Scientist: The target is the FAD assembly factor SdhE: MTGLILSSAELDPRRRRILFRCWHRGIREMDLILGQFAEAEIAQMDEATLDELERIMSEEDQDLVKYITGASPVPAHLQTPLFERIAACRPDFSPVTLEGLGRSE
The starting binder is a nanobody: QVQLVETGGGLVQPGGSLKLSCAASGSIDVILAEGWYRQAPGKQRELVATMNYNGSTKSEDSVKGRFTISRDNAKNTVYLQMNSLKPEDTAVYYCNALILSDGSRDYWGQGTQVTVSS

Here is the predicted structure of the unmutated complex.
Amino acid sequence: MTGLILSSAELDPRRRRILFRCWHRGIREMDLILGQFAEAEIAQMDEATLDELERIMSEEDQDLVKYITGASPVPAHLQTPLFERIAACRPDFSPVTLEGLGRSE
Amino acid sequence: QVQLVETGGGLVQPGGSLKLSCAASGSIDVILAEGWYRQAPGKQRELVATMNYNGSTKSEDSVKGRFTISRDNAKNTVYLQMNSLKPEDTAVYYCNALILSDGSRDYWGQGTQVTVSS
Repeated sequence: MTGLILSSAELDPRRRRILFRCWHRGIREMDLILGQFAEAEIAQMDEATLDELERIMSEEDQDLVKYITGASPVPAHLQTPLFERIAACRPDFSPVTLEGLGRSE
Repeated sequence: QVQLVETGGGLVQPGGSLKLSCAASGSIDVILAEGWYRQAPGKQRELVATMNYNGSTKSEDSVKGRFTISRDNAKNTVYLQMNSLKPEDTAVYYCNALILSDGSRDYWGQGTQVTVSS
């Protein structure tokens, strides 16, 4: 990363709110998936992509995690390039990283 | 409940190969990530390689190019192919799976000993 991530504290209010919501979903696994994805990409998203991200974020977390992991088929309204990028991201689930986020026990 | 069982450990000469298997059984809803860790005597458990639900992998620098993680979804089994083994690879190898059920949980196998000779 060339500096865009280093300036994440300078995000506009909309992007900061969306990033906060990505990290505070209510299911830990969704926090890790969406939070890490948004952390890496939100500074580069145009307004239309932000609109799409908010639509994806409106899905129930229990369903969304199954779509992202492939446990359930992806419904047509989520078959978009943005969703494909979210599903392809590489969230860090390792025990070392999860210590910083709390352990599931 | 989910149970992880490792197999494939053993004694091998330097430069040799082993393939570890980790079979998962029980009530498995969503597997978020799977991985292999190792612990040598007197050392902390360290990451060897992981695989996320989308097949993307990460491995420790000291094993890159030598160890390959793979998965057979039909058998709920993850593998660690270990090539060009060195005495430094001697350790107990544990598999790990992060599985969503009622909340996400880490599951660990019992471990399998890998000894690279002498």
How does it sit on the target?

Colleague: It has no reliable placement. All structures and outcomes here are computed predictions, not experimental measurements.

Scientist: Does the D29->Y + S56->D mutant hold the target more tightly?

Colleague: Seemingly not; its predicted grip loosens. CDR1 trades a negative charge for a ring and CDR2 gains a negative charge, but neither design settles into a pose that could explain the loss.

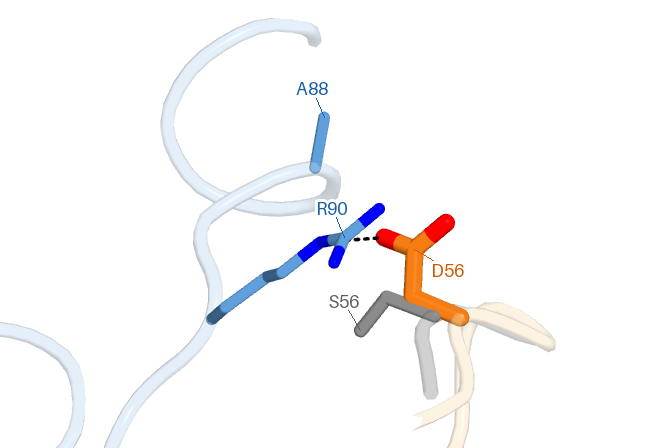
Binder S56->D, with the old side chain gray, the new one orange, and target A88 and R90 blue. Each close-up shows one of several predicted models, with close polar atoms joined by dashes; a bond that most other predictions lack is treated as absent in the text.

Scientist: Does Y53->S improve binding?

Colleague: No, predicted binding worsens. Removing this CDR2 ring may cost packing surface, though the placement remains uncertain.

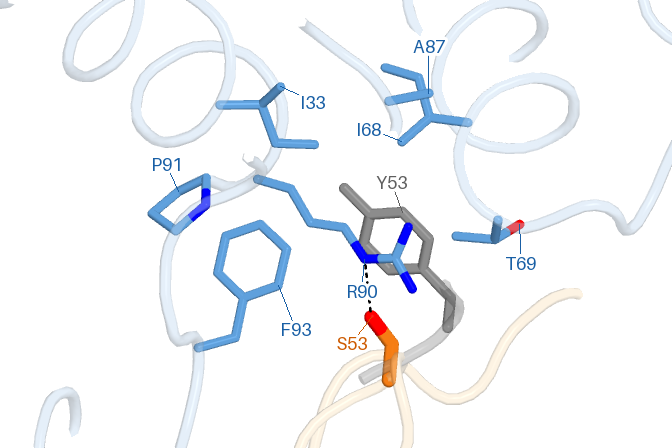
Binder Y53->S with target I33, I68, T69 and F93.

Scientist: Claim: Y53->Q beats the starting design. Agree or disagree?

Colleague: Disagree; it is predicted to bind worse. Glutamine is longer than serine but also polar. Both losses suggest the ring is useful, without dependable contacts to show why.

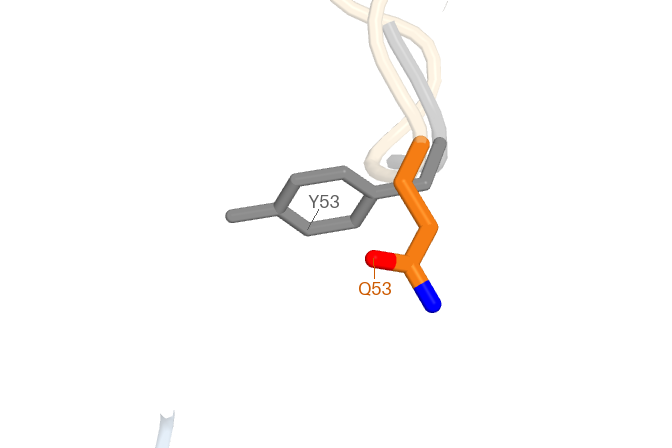
Binder Y53->Q, with the old binder laid onto the new pose.

Scientist: Does L100->K tighten the hold?

Colleague: Seemingly not; the modelled hold weakens. A hydrophobic CDR3 residue becomes charged, and there is still no clear pose to interpret. The start remains the running best.

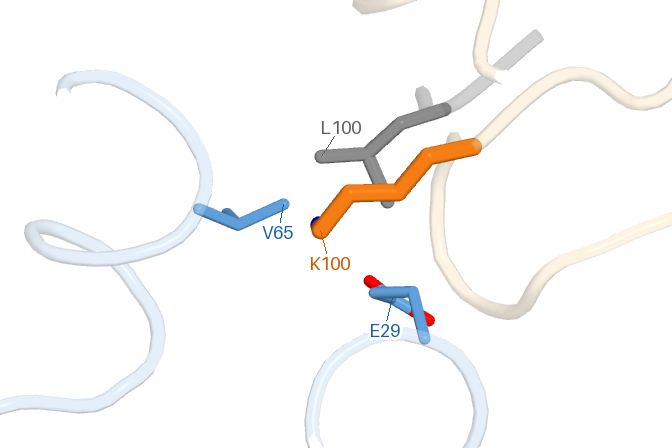
Binder L100->K with target E29 and V65.

Scientist: Does N52->I improve binding?

Colleague: Yes, predicted binding improves greatly, making this the running best. The binder now takes a definite pose, with I52 of CDR2 against target R90, P91 and F93. A hydrocarbon side chain probably suits the proline and phenyl rings better than a polar amide, which is costly to pull out of water.

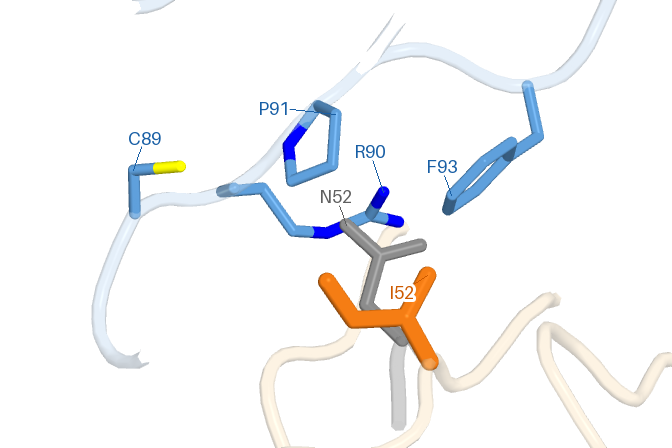
Binder N52->I with target R90, P91 and F93.

Scientist: Claim: I52->N + N54->Q beats the running best. Agree?

Colleague: Disagree; it is predicted to bind far worse. The defined pose disappears, along with binder I52's packing and the hydrogen bonds from binder N54 to the backbone of target A87 and C89. Undoing the isoleucine could be enough, so glutamine's own effect is unknown.

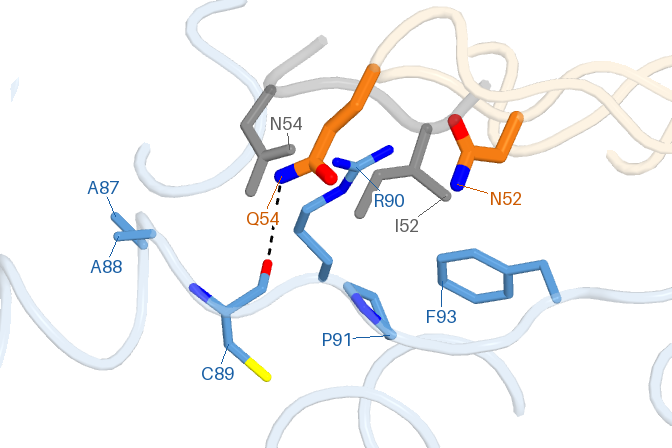
Binder I52->N + N54->Q with target A87, C89, P91 and F93.

Scientist: Does the S56->R + L98->R mutant grip more tightly?

Colleague: Seemingly not; its computed grip loosens. Binder R56 keeps serine's contact with target R90 and adds a hydrogen bond to the target's A88 backbone. In CDR3, R98 still touches target V96 but exchanges target F93 for a salt bridge with target E29. Binder Y37 also reaches target L98. Perhaps these gains cannot repay the lost hydrophobic packing, but the substitutions are not separated.

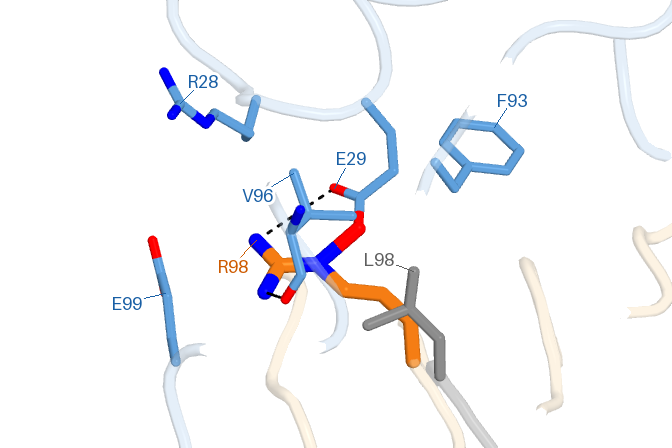
Binder L98->R with target E29, F93 and V96.

Scientist: Does I52->F + Y53->W improve binding?

Colleague: Yes, predicted binding improves, and both substitutions carry forward. Binder F52 keeps isoleucine's three partners. Binder W53 retains tyrosine's contacts with target I33, I68, T69, P91 and F93, adds A87 and C89, and hydrogen bonds to the target backbone at I68 and A87. Binder N54 now touches target A88, while binder Y37 swaps packing for a hydrogen bond at target T97 and meets target L98. Larger rings plausibly fill this mostly nonpolar surface better, though the credit belongs to the pair.

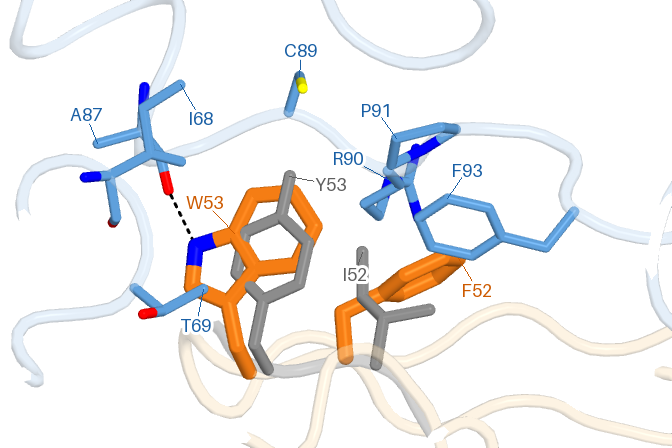
Binder I52->F + Y53->W with target I68, A87, P91 and F93.

Scientist: Claim: F52->N + D106->E makes a better binder. Agree?

Colleague: Disagree; predicted binding is far worse. Binder N52 touches target F93 and hydrogen bonds to the P91 backbone, but no longer packs against R90 or P91. In CDR3, E106 loses aspartate's faint contact with target V96 and T97. Binder W53 loses target C89, and binder N54 its hydrogen bond to target A88. A new salt bridge between binder K58 and target D92 apparently cannot compensate.

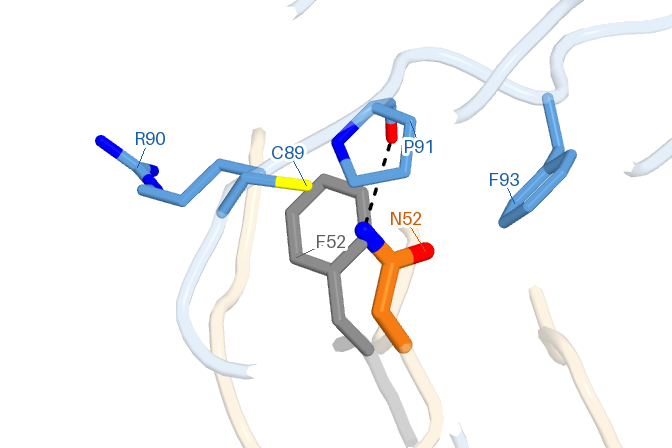
Binder F52->N with target R90, P91 and F93.

Scientist: Does the L32->F + W53->G mutant hold on more tightly?

Colleague: Seemingly not; its predicted grip loosens sharply and its placement becomes uncertain. Glycine removes the whole ring system behind binder W53's broad contacts. Phenylalanine might also crowd the spot where L32 of CDR1 meets target E29 and F93. Either could contribute.

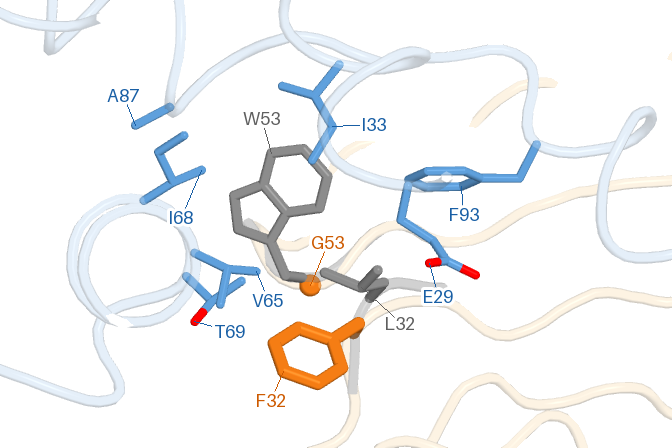
Binder L32->F + W53->G laid onto the earlier pose, with target E29, I33, I68 and F93.

Scientist: Does D106->E alone improve binding?

Colleague: No, it is predicted to be roughly neutral and is not kept. The longer acid rests more fully against target V96 and T97, and binder Y37 and L98 gain packing with T97, to no clear benefit. This suggests F52->N drives the loss when the two are combined.

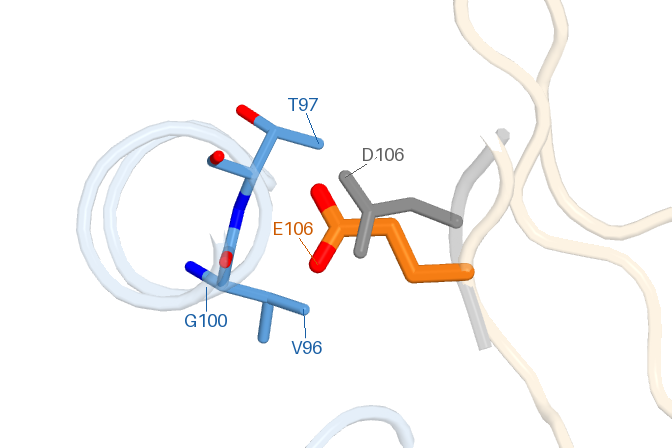
Binder D106->E with target V96, T97 and G100.

Scientist: Claim: F52->S beats the running best. Agree or disagree?

Colleague: Disagree; it is expected to bind far worse. Serine only grazes target P91 and F93. As with asparagine, binder W53 loses target C89 and binder N54 its bond to target A88, although binder Y37 and K58 gain packing against target T97 and D92, respectively. The phenyl ring may both cover the target and brace its CDR2 neighbours.

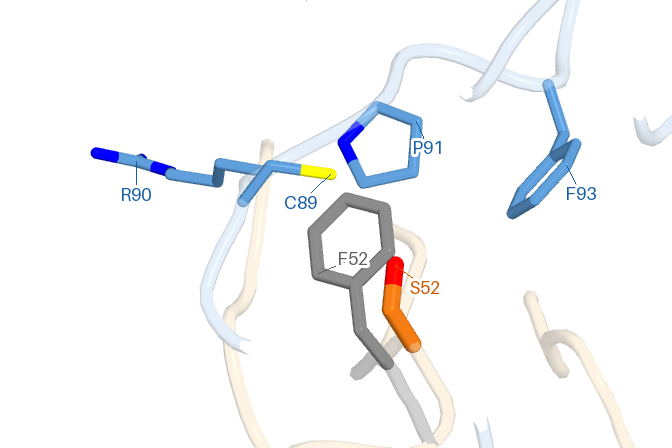
Binder F52->S with target C89, R90, P91 and F93.

Scientist: Does L100->M + D106->K tighten the grip?

Colleague: Seemingly yes; the predicted gain is large, and this becomes the running best. In CDR3, M100 keeps leucine's contact with target E29 and trades V65 for I27. Where aspartate only brushes the target, binder K106 lies against T97 and hydrogen bonds to the backbone of target V96, T97 and E99. Lysine can donate hydrogen bonds to carbonyl oxygens, which neither carboxylate can. That is a plausible reason, but methionine's share is unknown.

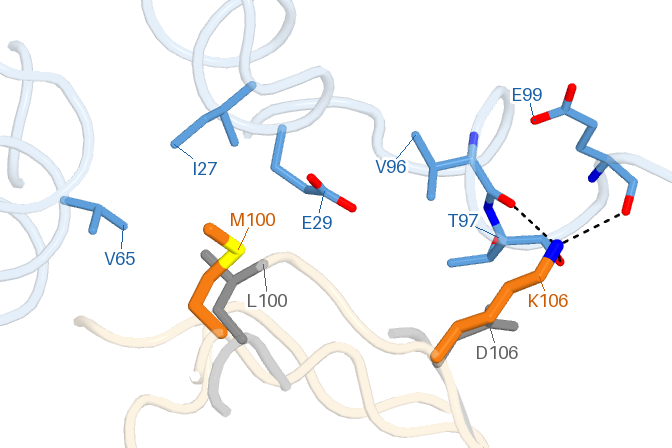
Binder L100->M + D106->K with target I27, E29, V96, T97 and E99.

Scientist: Does S104->D improve binding?

Colleague: No, predicted binding stays about the same, so serine stays. Neither side chain at this CDR3 position makes lasting contact with the target, which probably explains the indifference.

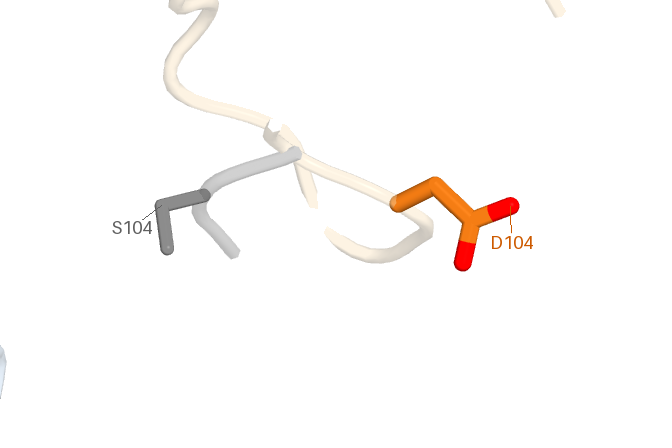
Binder S104->D, with the old binder laid onto the new pose.

Scientist: Claim: V30->A + K58->R beats the running best. Agree?

Colleague: Disagree; it is modelled as binding worse. In CDR1, the smaller alanine keeps little of valine's contact with target T69. In CDR2, arginine rests against target R90 and bonds to its backbone, where lysine hardly reaches. The backbone of binder G42 gains a hydrogen bond to target R103, but binder Y37 loses its bond to target T97. The losses may outweigh the additions.

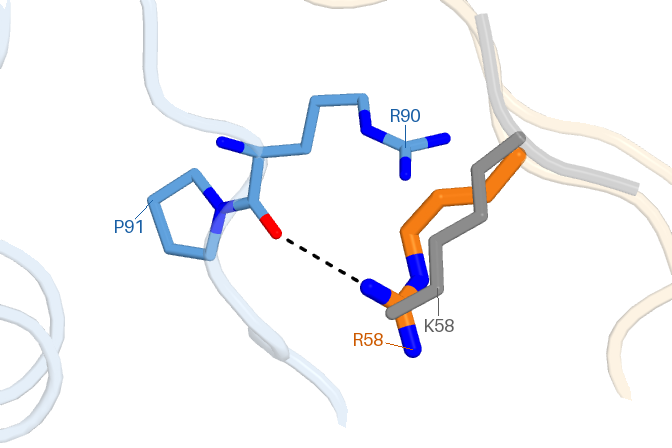
Binder K58->R with target R90 and P91.

Scientist: Does the F52->L + S56->T mutant hold on more tightly?

Colleague: Seemingly not; its predicted hold weakens. Both positions keep their target partners, so direct contacts explain little. Binder M100 gains target V65, while binder Y37 and N54 lose hydrogen bonds to target T97 and A88, respectively. The branched side chains may shift the fit.

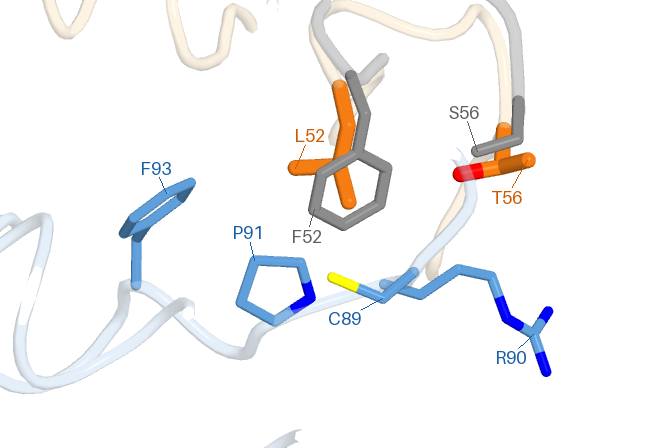
Binder F52->L + S56->T with target R90, P91 and F93.

Scientist: Does L32->Q + F52->Y improve binding?

Colleague: No, predicted binding is far worse, with no trustworthy pose. Binder L32 and F52 both lie against target F93 in the running best, and each substitution adds a polar group. Burying an amide or hydroxyl there may be costly, though neither is tested alone.

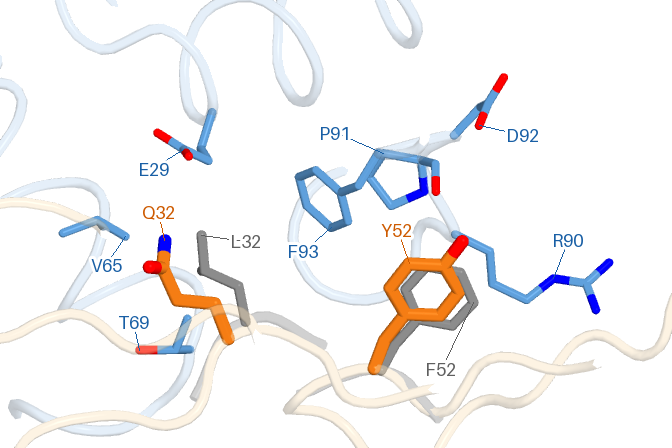
Binder L32->Q + F52->Y laid onto the earlier pose, with target E29, P91 and F93.

Scientist: Claim: I31->P + A33->P makes a better binder. Agree?

Colleague: Disagree; computed binding is far worse and the placement is lost. Beforehand, binder I31 skims target T69 and binder A33 sits against target F93. Proline restricts the backbone and removes its amide hydrogen, so the pair may distort CDR1.

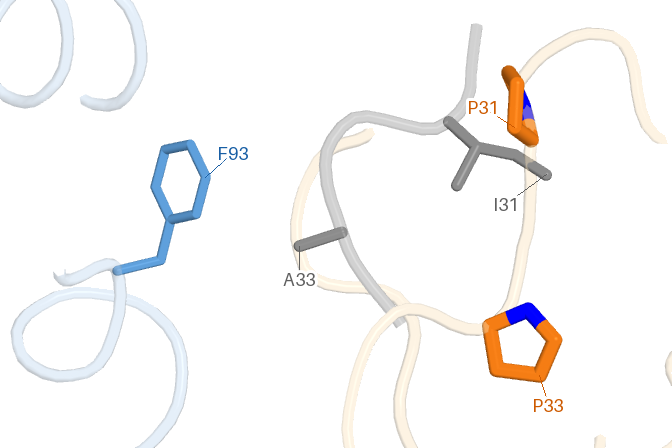
Binder I31->P + A33->P laid onto the earlier pose, with target F93.

Scientist: Does the L98->M + S104->Y mutant grip more tightly?

Colleague: Seemingly not; its predicted grip is much looser. Binder M98 keeps target F93 and adds E29 and V96, while binder Y104 reaches target E29 from a previously idle position. The contacts do not explain the loss.

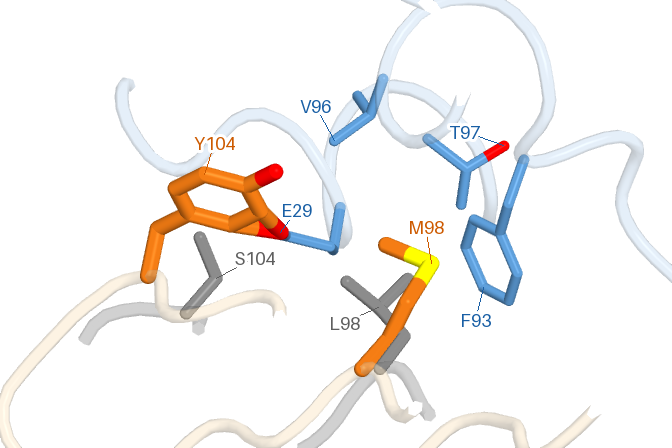
Binder L98->M + S104->Y with target E29, F93 and V96.

Scientist: Which design is best overall?

Colleague: The one carrying N52->F + Y53->W + L100->M + D106->K, which has a confidently modelled interface and is predicted to bind far better than the start: QVQLVETGGGLVQPGGSLKLSCAASGSIDVILAEGWYRQAPGKQRELVATMFWNGSTKSEDSVKGRFTISRDNAKNTVYLQMNSLKPEDTAVYYCNALIMSDGSRKYWGQGTQVTVSS

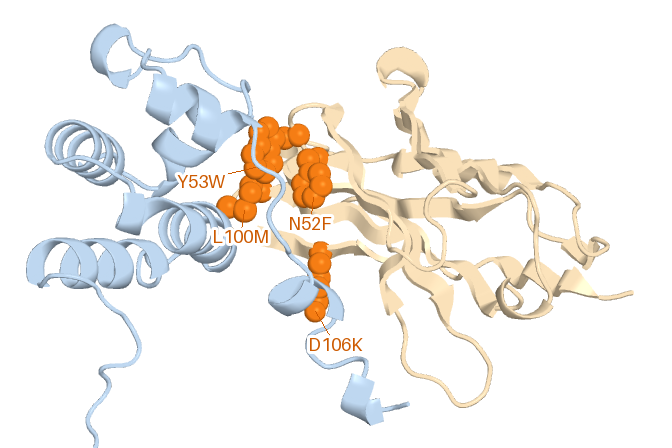
The final complex, with the target pale blue, the binder pale orange and side chains that differ from the start as orange spheres.

Scientist: What does this target want from a binder?

Colleague: The predictions favor large hydrophobic rings in CDR2: phenylalanine at 52 over target R90, P91 and F93, and tryptophan at 53 reaching target I33, I68 and A87. Binder N54 bonds to the nearby target backbone, and nonpolar binder L32, A33 and L98 surround target F93. In CDR3, they favor methionine at 100, against target I27 and E29, together with lysine at 106, bonding to the backbone of target V96, T97 and E99. The binder's framework residues Y37, R45 and W108 extend the interface across target T97, L98 and L101.

They disfavor small or polar replacements at binder positions 52 and 53 and paired prolines in CDR1. Every mutant changing binder L32, S56 or L98 also fares worse, though always with a second substitution. Extra contacts, even salt bridges, do not by themselves improve predicted binding, so the hydrophobic cover around target F93 is worth preserving.